# Designing a minibinder for a bacterial plasmid maintenance system killer protein

Target, the plasmid maintenance system killer protein: MDFRFSNKDLEKLYVDGKSKKYRLPNDIIDKFFARIQQIEAAKDIYDLWNDGGLNFEKLKGTESRYSMRLKLKYRLEMLIEWKNNEKSIGEFIIEEISNHYS

Starting minibinder: MTEENKELFRKVFSTLDKNIKKLEKIGVKIEGSKFDPKKKILTIYYSKDNGEELRKILDKLFDKLGVNVKIEKRSQ

All structures and binding effects described here are computed predictions, not experimental measurements.

## 1. N5E, L16Y, E31V and G32S

What happens when the starting binder takes N5E and L16Y in its first helix, and E31V and G32S in its first strand?

Predicted affinity rises, and this variant becomes the baseline. Where G32 only grazes the target, S32 hydrogen-bonds to target E57 and rests against E57 and L59. V31 keeps the backbone hydrogen bond to target K60, positions 5 and 16 make no lasting contact, and binder R74 stops packing against target Y101. The serine is a plausible contributor, though its effect is not isolated.

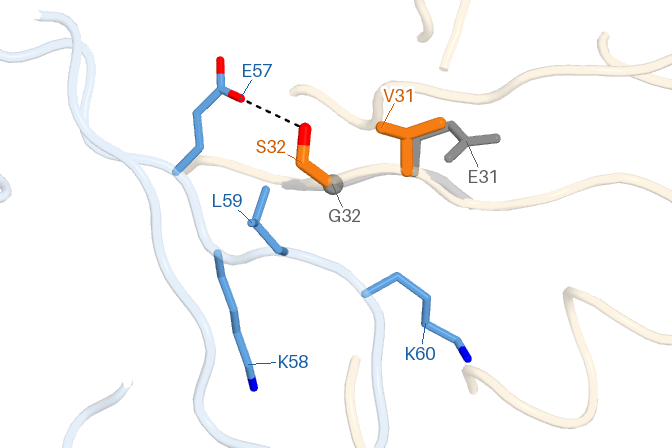
G32S and E31V, with old side chains in gray, new ones in orange and target E57, K58, L59 and K60 in blue. These views use one predicted model apiece and draw its polar contacts as dashes; the description keeps to bonds found in a majority of the models.

## 2. E24Y and S32D

How does the binder respond to E24Y in the first helix together with S32D?

Predicted affinity falls sharply, so the baseline stays. No reliable bound structure emerges, leaving only the old contacts to reason from. E24Y removes a salt bridge to target K60, while S32D would put a negative charge beside target E57. Either could be costly.

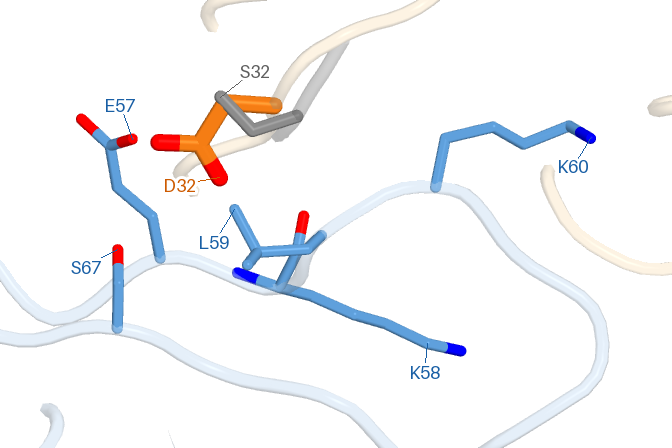
S32D, superimposed on the earlier pose, near target E57, K58, L59 and K60.

## 3. F9L and K25S

What do F9L and K25S, both in the first helix, do?

They are expected to enhance affinity, and both join the baseline. Binder F9 lies against target Y46 and W49, whereas the smaller L9 touches only W49. Position 25 has no stable contact either way, and binder K6 loses its salt bridge to target D44. These contacts do not explain the gain.

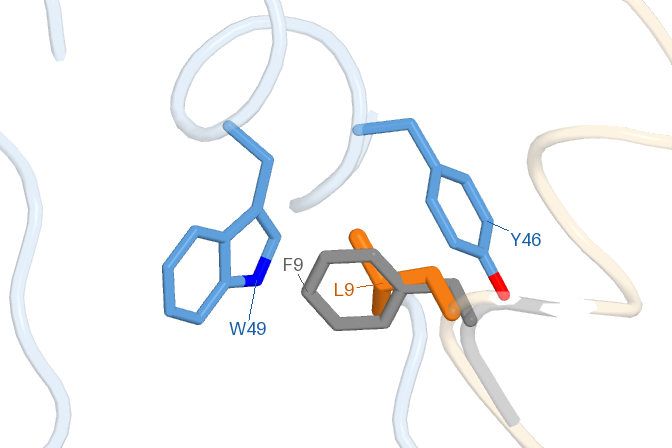
F9L beside target Y46 and W49.

## 4. R10K and K64P

What follows from R10K in the first helix and K64P in the second?

The variant is expected to be a weaker binder and is set aside. R10 hydrogen-bonds to target Y46, which K10 only brushes, although binder M1 gains contact with target W49. Position 64 does not engage the target, but proline tends to disrupt helices, so the cost may lie in the binder's fold.

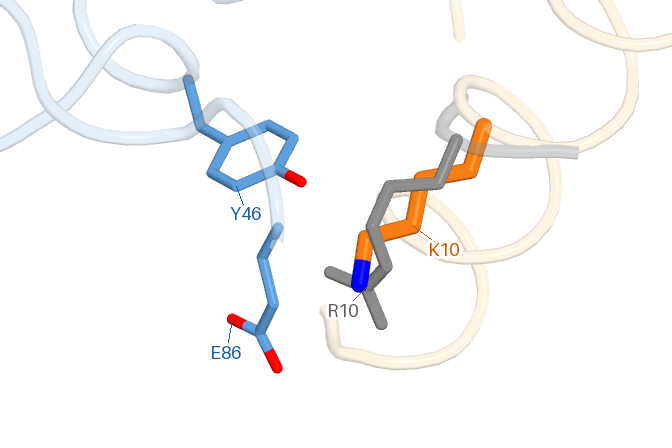
R10K with target Y46 and E86.

## 5. L9W, R10V, S33E and S75I

How do L9W and R10V combine with S33E in the first strand and S75I in the tail?

Predicted affinity drops steeply, and none is kept. W9 loses the leucine's contact with target W49, and V10 trades the Y46 hydrogen bond for contact with target E86. E33 retains the backbone bond to target K58, while I75 loses a glancing touch on Y101.

Binder F13 also leaves target W49 and K58, as binder F35 and P37 meet W49. This suggests a rearranged interface, perhaps to accommodate the bulky tryptophan.

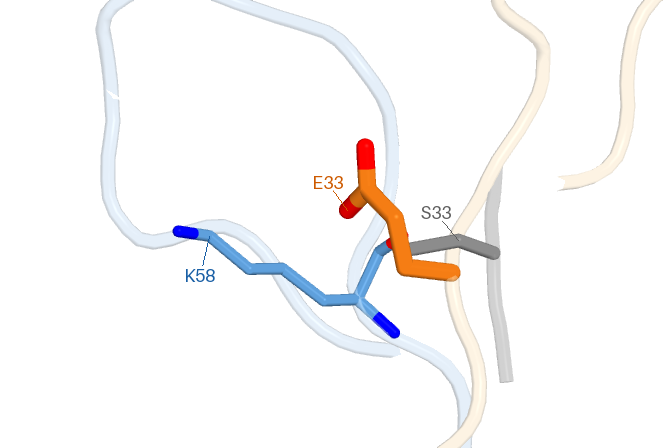
S33E next to target K58.

## 6. R10K, S32A, S33A and I57L

What if R10K comes with S32A, S33A and, in the second helix, I57L?

Predicted affinity is about the same, and the baseline stands. K10 exchanges the hydrogen bond to target Y46 for a salt bridge with E86. A32 loses the hydrogen bond to target E57 but still fits against E57 and L59. A33 keeps its backbone bond, and binder position 57 stays out of contact.

Small size may therefore matter more than a hydroxyl at position 32, and proline becomes the likelier culprit in variant 4.

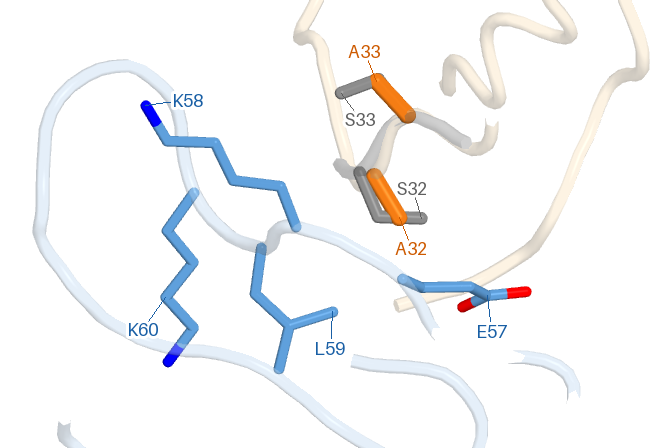
S32A and S33A along target E57, K58, L59 and K60.

## 7. F13Q, E24H, S33E and Y45Q

Where do F13Q, E24H, S33E and the second-strand mutation Y45Q take the design?

They are expected to reduce affinity greatly and are discarded. The binder's placement becomes uncertain. In the baseline, F13 nestles against target W49 and K58, E24 pairs with K60, and Y45 skims E57. Losing the aromatic packing or the salt bridge could matter, as could the added charge at position 33.

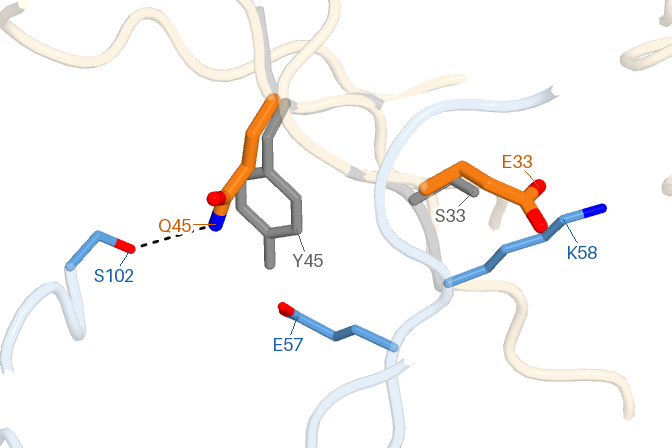
S33E and Y45Q with target E57, K58 and S102.

## 8. E3K, D17E and V31E

What is the effect of E3K and D17E in the first helix, plus V31E?

A much weaker binder is predicted, with no dependable bound structure, so the baseline holds. E3 has no regular target partner, but D17 forms a salt bridge with target K58 that the longer glutamate might distort. V31E restores the starting residue, which made the same backbone bond to target K60. The cause remains unclear.

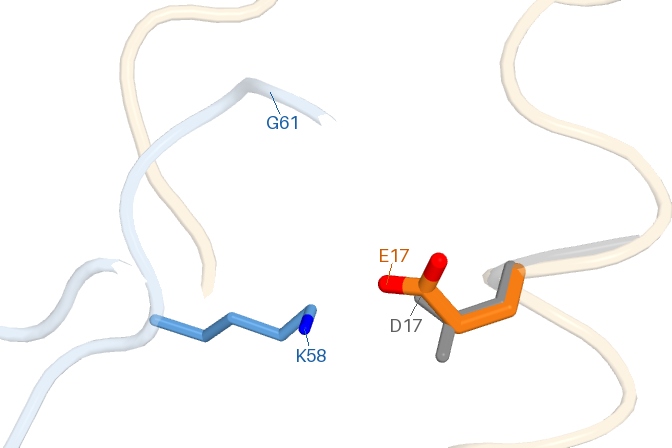
D17E, overlaid on the earlier pose, with target K58 and G61.

## 9. M1D, K6N, S32N and S33A

How does a variant with M1D, K6N, S32N and S33A fare?

Its predicted affinity is far lower, and it is dropped. The complex cannot be modelled with confidence. Binder M1 and K6 normally lean on target Y46, with M1 also reaching N50, and shorter polar residues probably cover that ring poorly. N32 may also crowd target E57 and L59.

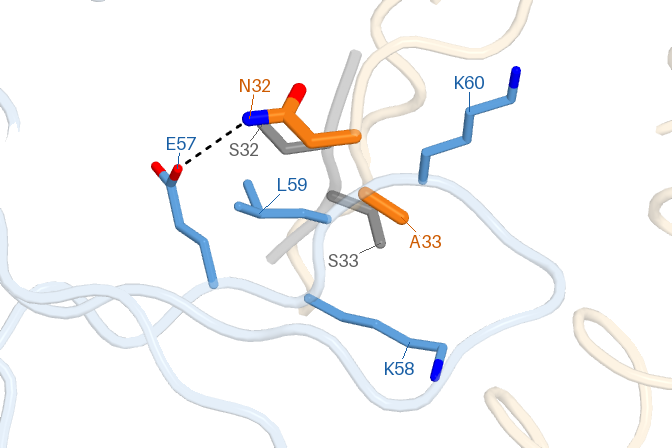
S32N and S33A facing target E57, K58, L59 and K60.

## 10. S33A, P37A and N68S

What about S33A with P37A in a loop and N68S in the third strand?

This variant is expected to be a stronger binder and becomes the baseline. A33 preserves the bond to target K58, which uses backbone atoms and needs no hydroxyl. Positions 37 and 68 make no persistent target contact before or after, so the contacts leave the improvement unexplained.

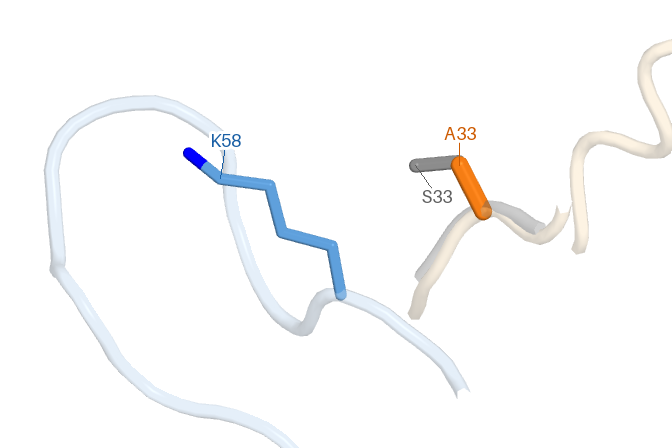
S33A beside target K58.

## 11. M1I, D17Q, I20H and S32W

What results from M1I, D17Q, the first-helix mutation I20H and S32W?

Predicted affinity plunges, and the variant is rejected. With no trustworthy bound structure, the reasons are tentative. Tryptophan is probably too large for the serine's place against target E57 and L59. Q17 lacks the charge that pairs with target K58, and the other mutations alter packing residues: M1 at target Y46 and N50, and I20 at G61.

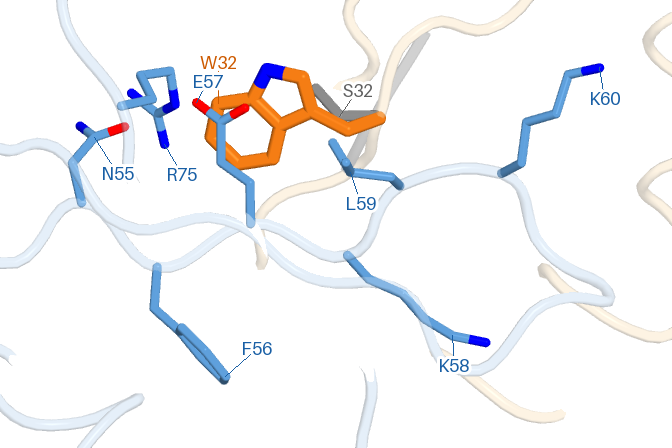
S32W, placed on the earlier pose, among target N55 through K60 and R75.

## 12. L9I and I20K

Do L9I and I20K change anything?

They are expected to reduce affinity substantially, and neither is retained. I9 touches target Y46 as well as W49, but K20 gives up the isoleucine's packing against target G61 and only grazes K60. Replacing a hydrophobic contact with a positive charge near another lysine is a plausible cause, though L9I may contribute.

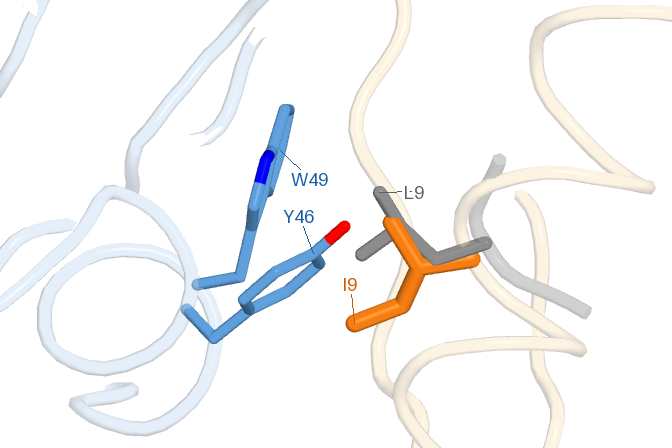
L9I with target Y46 and W49.

## 13. I30R and A33I

How does the first strand take to I30R and A33I?

Predicted affinity falls a long way, leaving the baseline in place. R30 presses against target K60, which I30 hardly reaches, and I33 keeps the backbone bond to K58. Closer contact need not be favorable: arginine brings like charges together, and isoleucine may be too bulky at position 33.

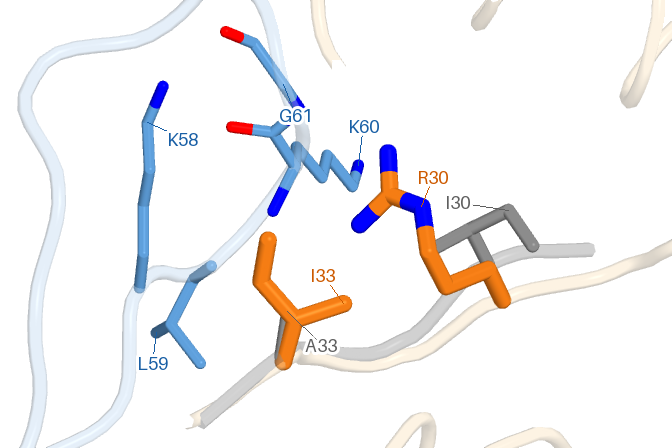
A33I and I30R alongside target K58, L59, K60 and G61.

## 14. L9M, Y16E, D17T and R74K

What comes of L9M, Y16E and D17T with R74K in the tail?

The variant is expected to bind far more weakly and is not adopted. Its position on the target is unresolved. In the baseline, L9 meets target W49, Y16 now lies over G61, and D17 and R74 form salt bridges with K58 and E57, respectively. Disturbing any of these could contribute.

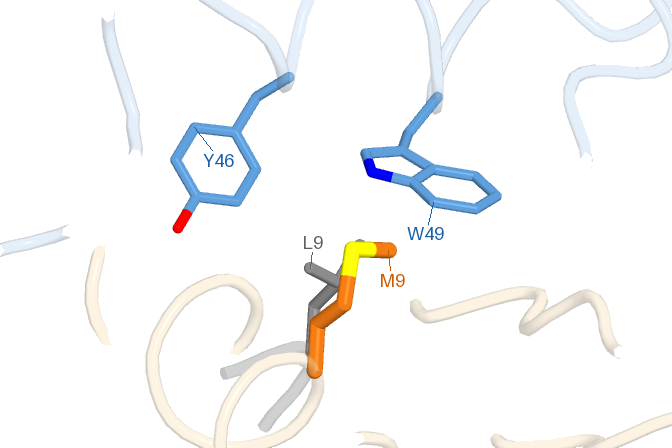
L9M near target Y46 and W49.

## 15. K6G, L9H, Y16H and R74K

And if R74K is instead joined by K6G, L9H and Y16H?

A large fall in affinity is predicted, with no convincing bound arrangement, and the baseline is unchanged. Glycine removes the side chain that rests on target Y46 and may loosen the helix. The histidines probably offer poorer nonpolar surfaces to target W49 and G61, and lysine may pair less well with E57.

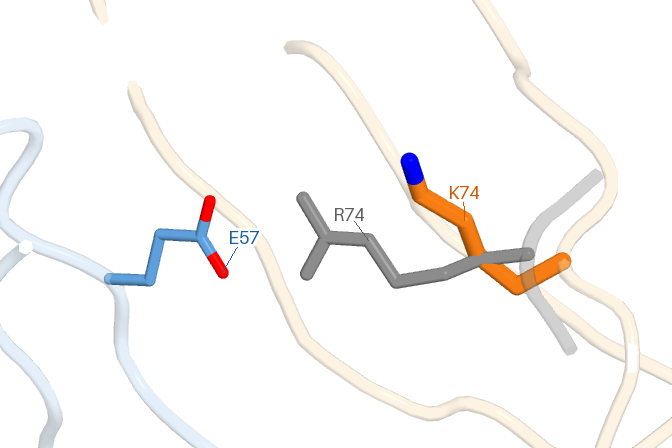
R74K, superimposed on the earlier pose, with target E57.

## 16. L9F, I20K and A33G

What does the combination of L9F, I20K and A33G do?

It is expected to reduce affinity severely and is not carried forward. No reliable complex is obtained. F9 was tolerated in earlier designs, so suspicion falls more on K20, which again replaces the residue covering target G61, and on G33, whose flexibility could weaken strand pairing at target K58.

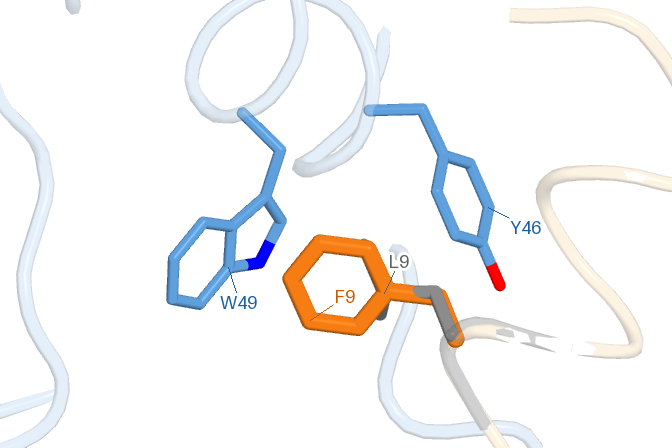
L9F, overlaid on the earlier pose, beside target Y46 and W49.

## The final design

The best design is variant 10, whose predicted affinity is far above that of the start. It carries N5E, F9L, L16Y, K25S, E31V, G32S, S33A, P37A and N68S.

Final sequence: MTEEEKELLRKVFSTYDKNIKKLESIGVKIVSAKFDAKKKILTIYYSKDNGEELRKILDKLFDKLGVSVKIEKRSQ

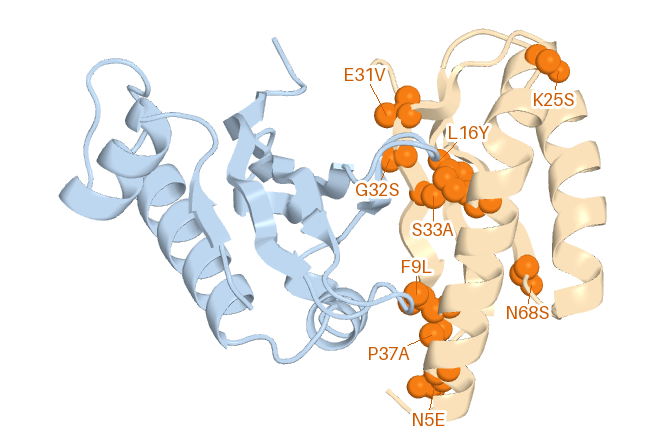
The final complex, with the target in pale blue, the binder in pale orange and side chains that differ from the start as orange spheres.

## What this target wants

The predictions favor a binder strand whose positions 31 and 33 pair through the backbone with target K60 and K58. Serine or alanine suits positions 32 and 33, while binder K34, Y45 and the salt-bridging R74 surround target E57.

In and just before the first helix, they favor long side chains at 1 and 6 against target Y46, leucine at 9 and phenylalanine at 13 against W49, and a basic residue at 10 near E86. Aspartate at 17 complements target K58, while tyrosine at 16 and isoleucine at 20 cover G61.

They argue against larger or acidic residues at 32 and 33, positive charge at 20 or 30, polar replacements for the hydrophobic contacts, and proline within the second helix. Because every variant combines mutations, these preferences remain inferences.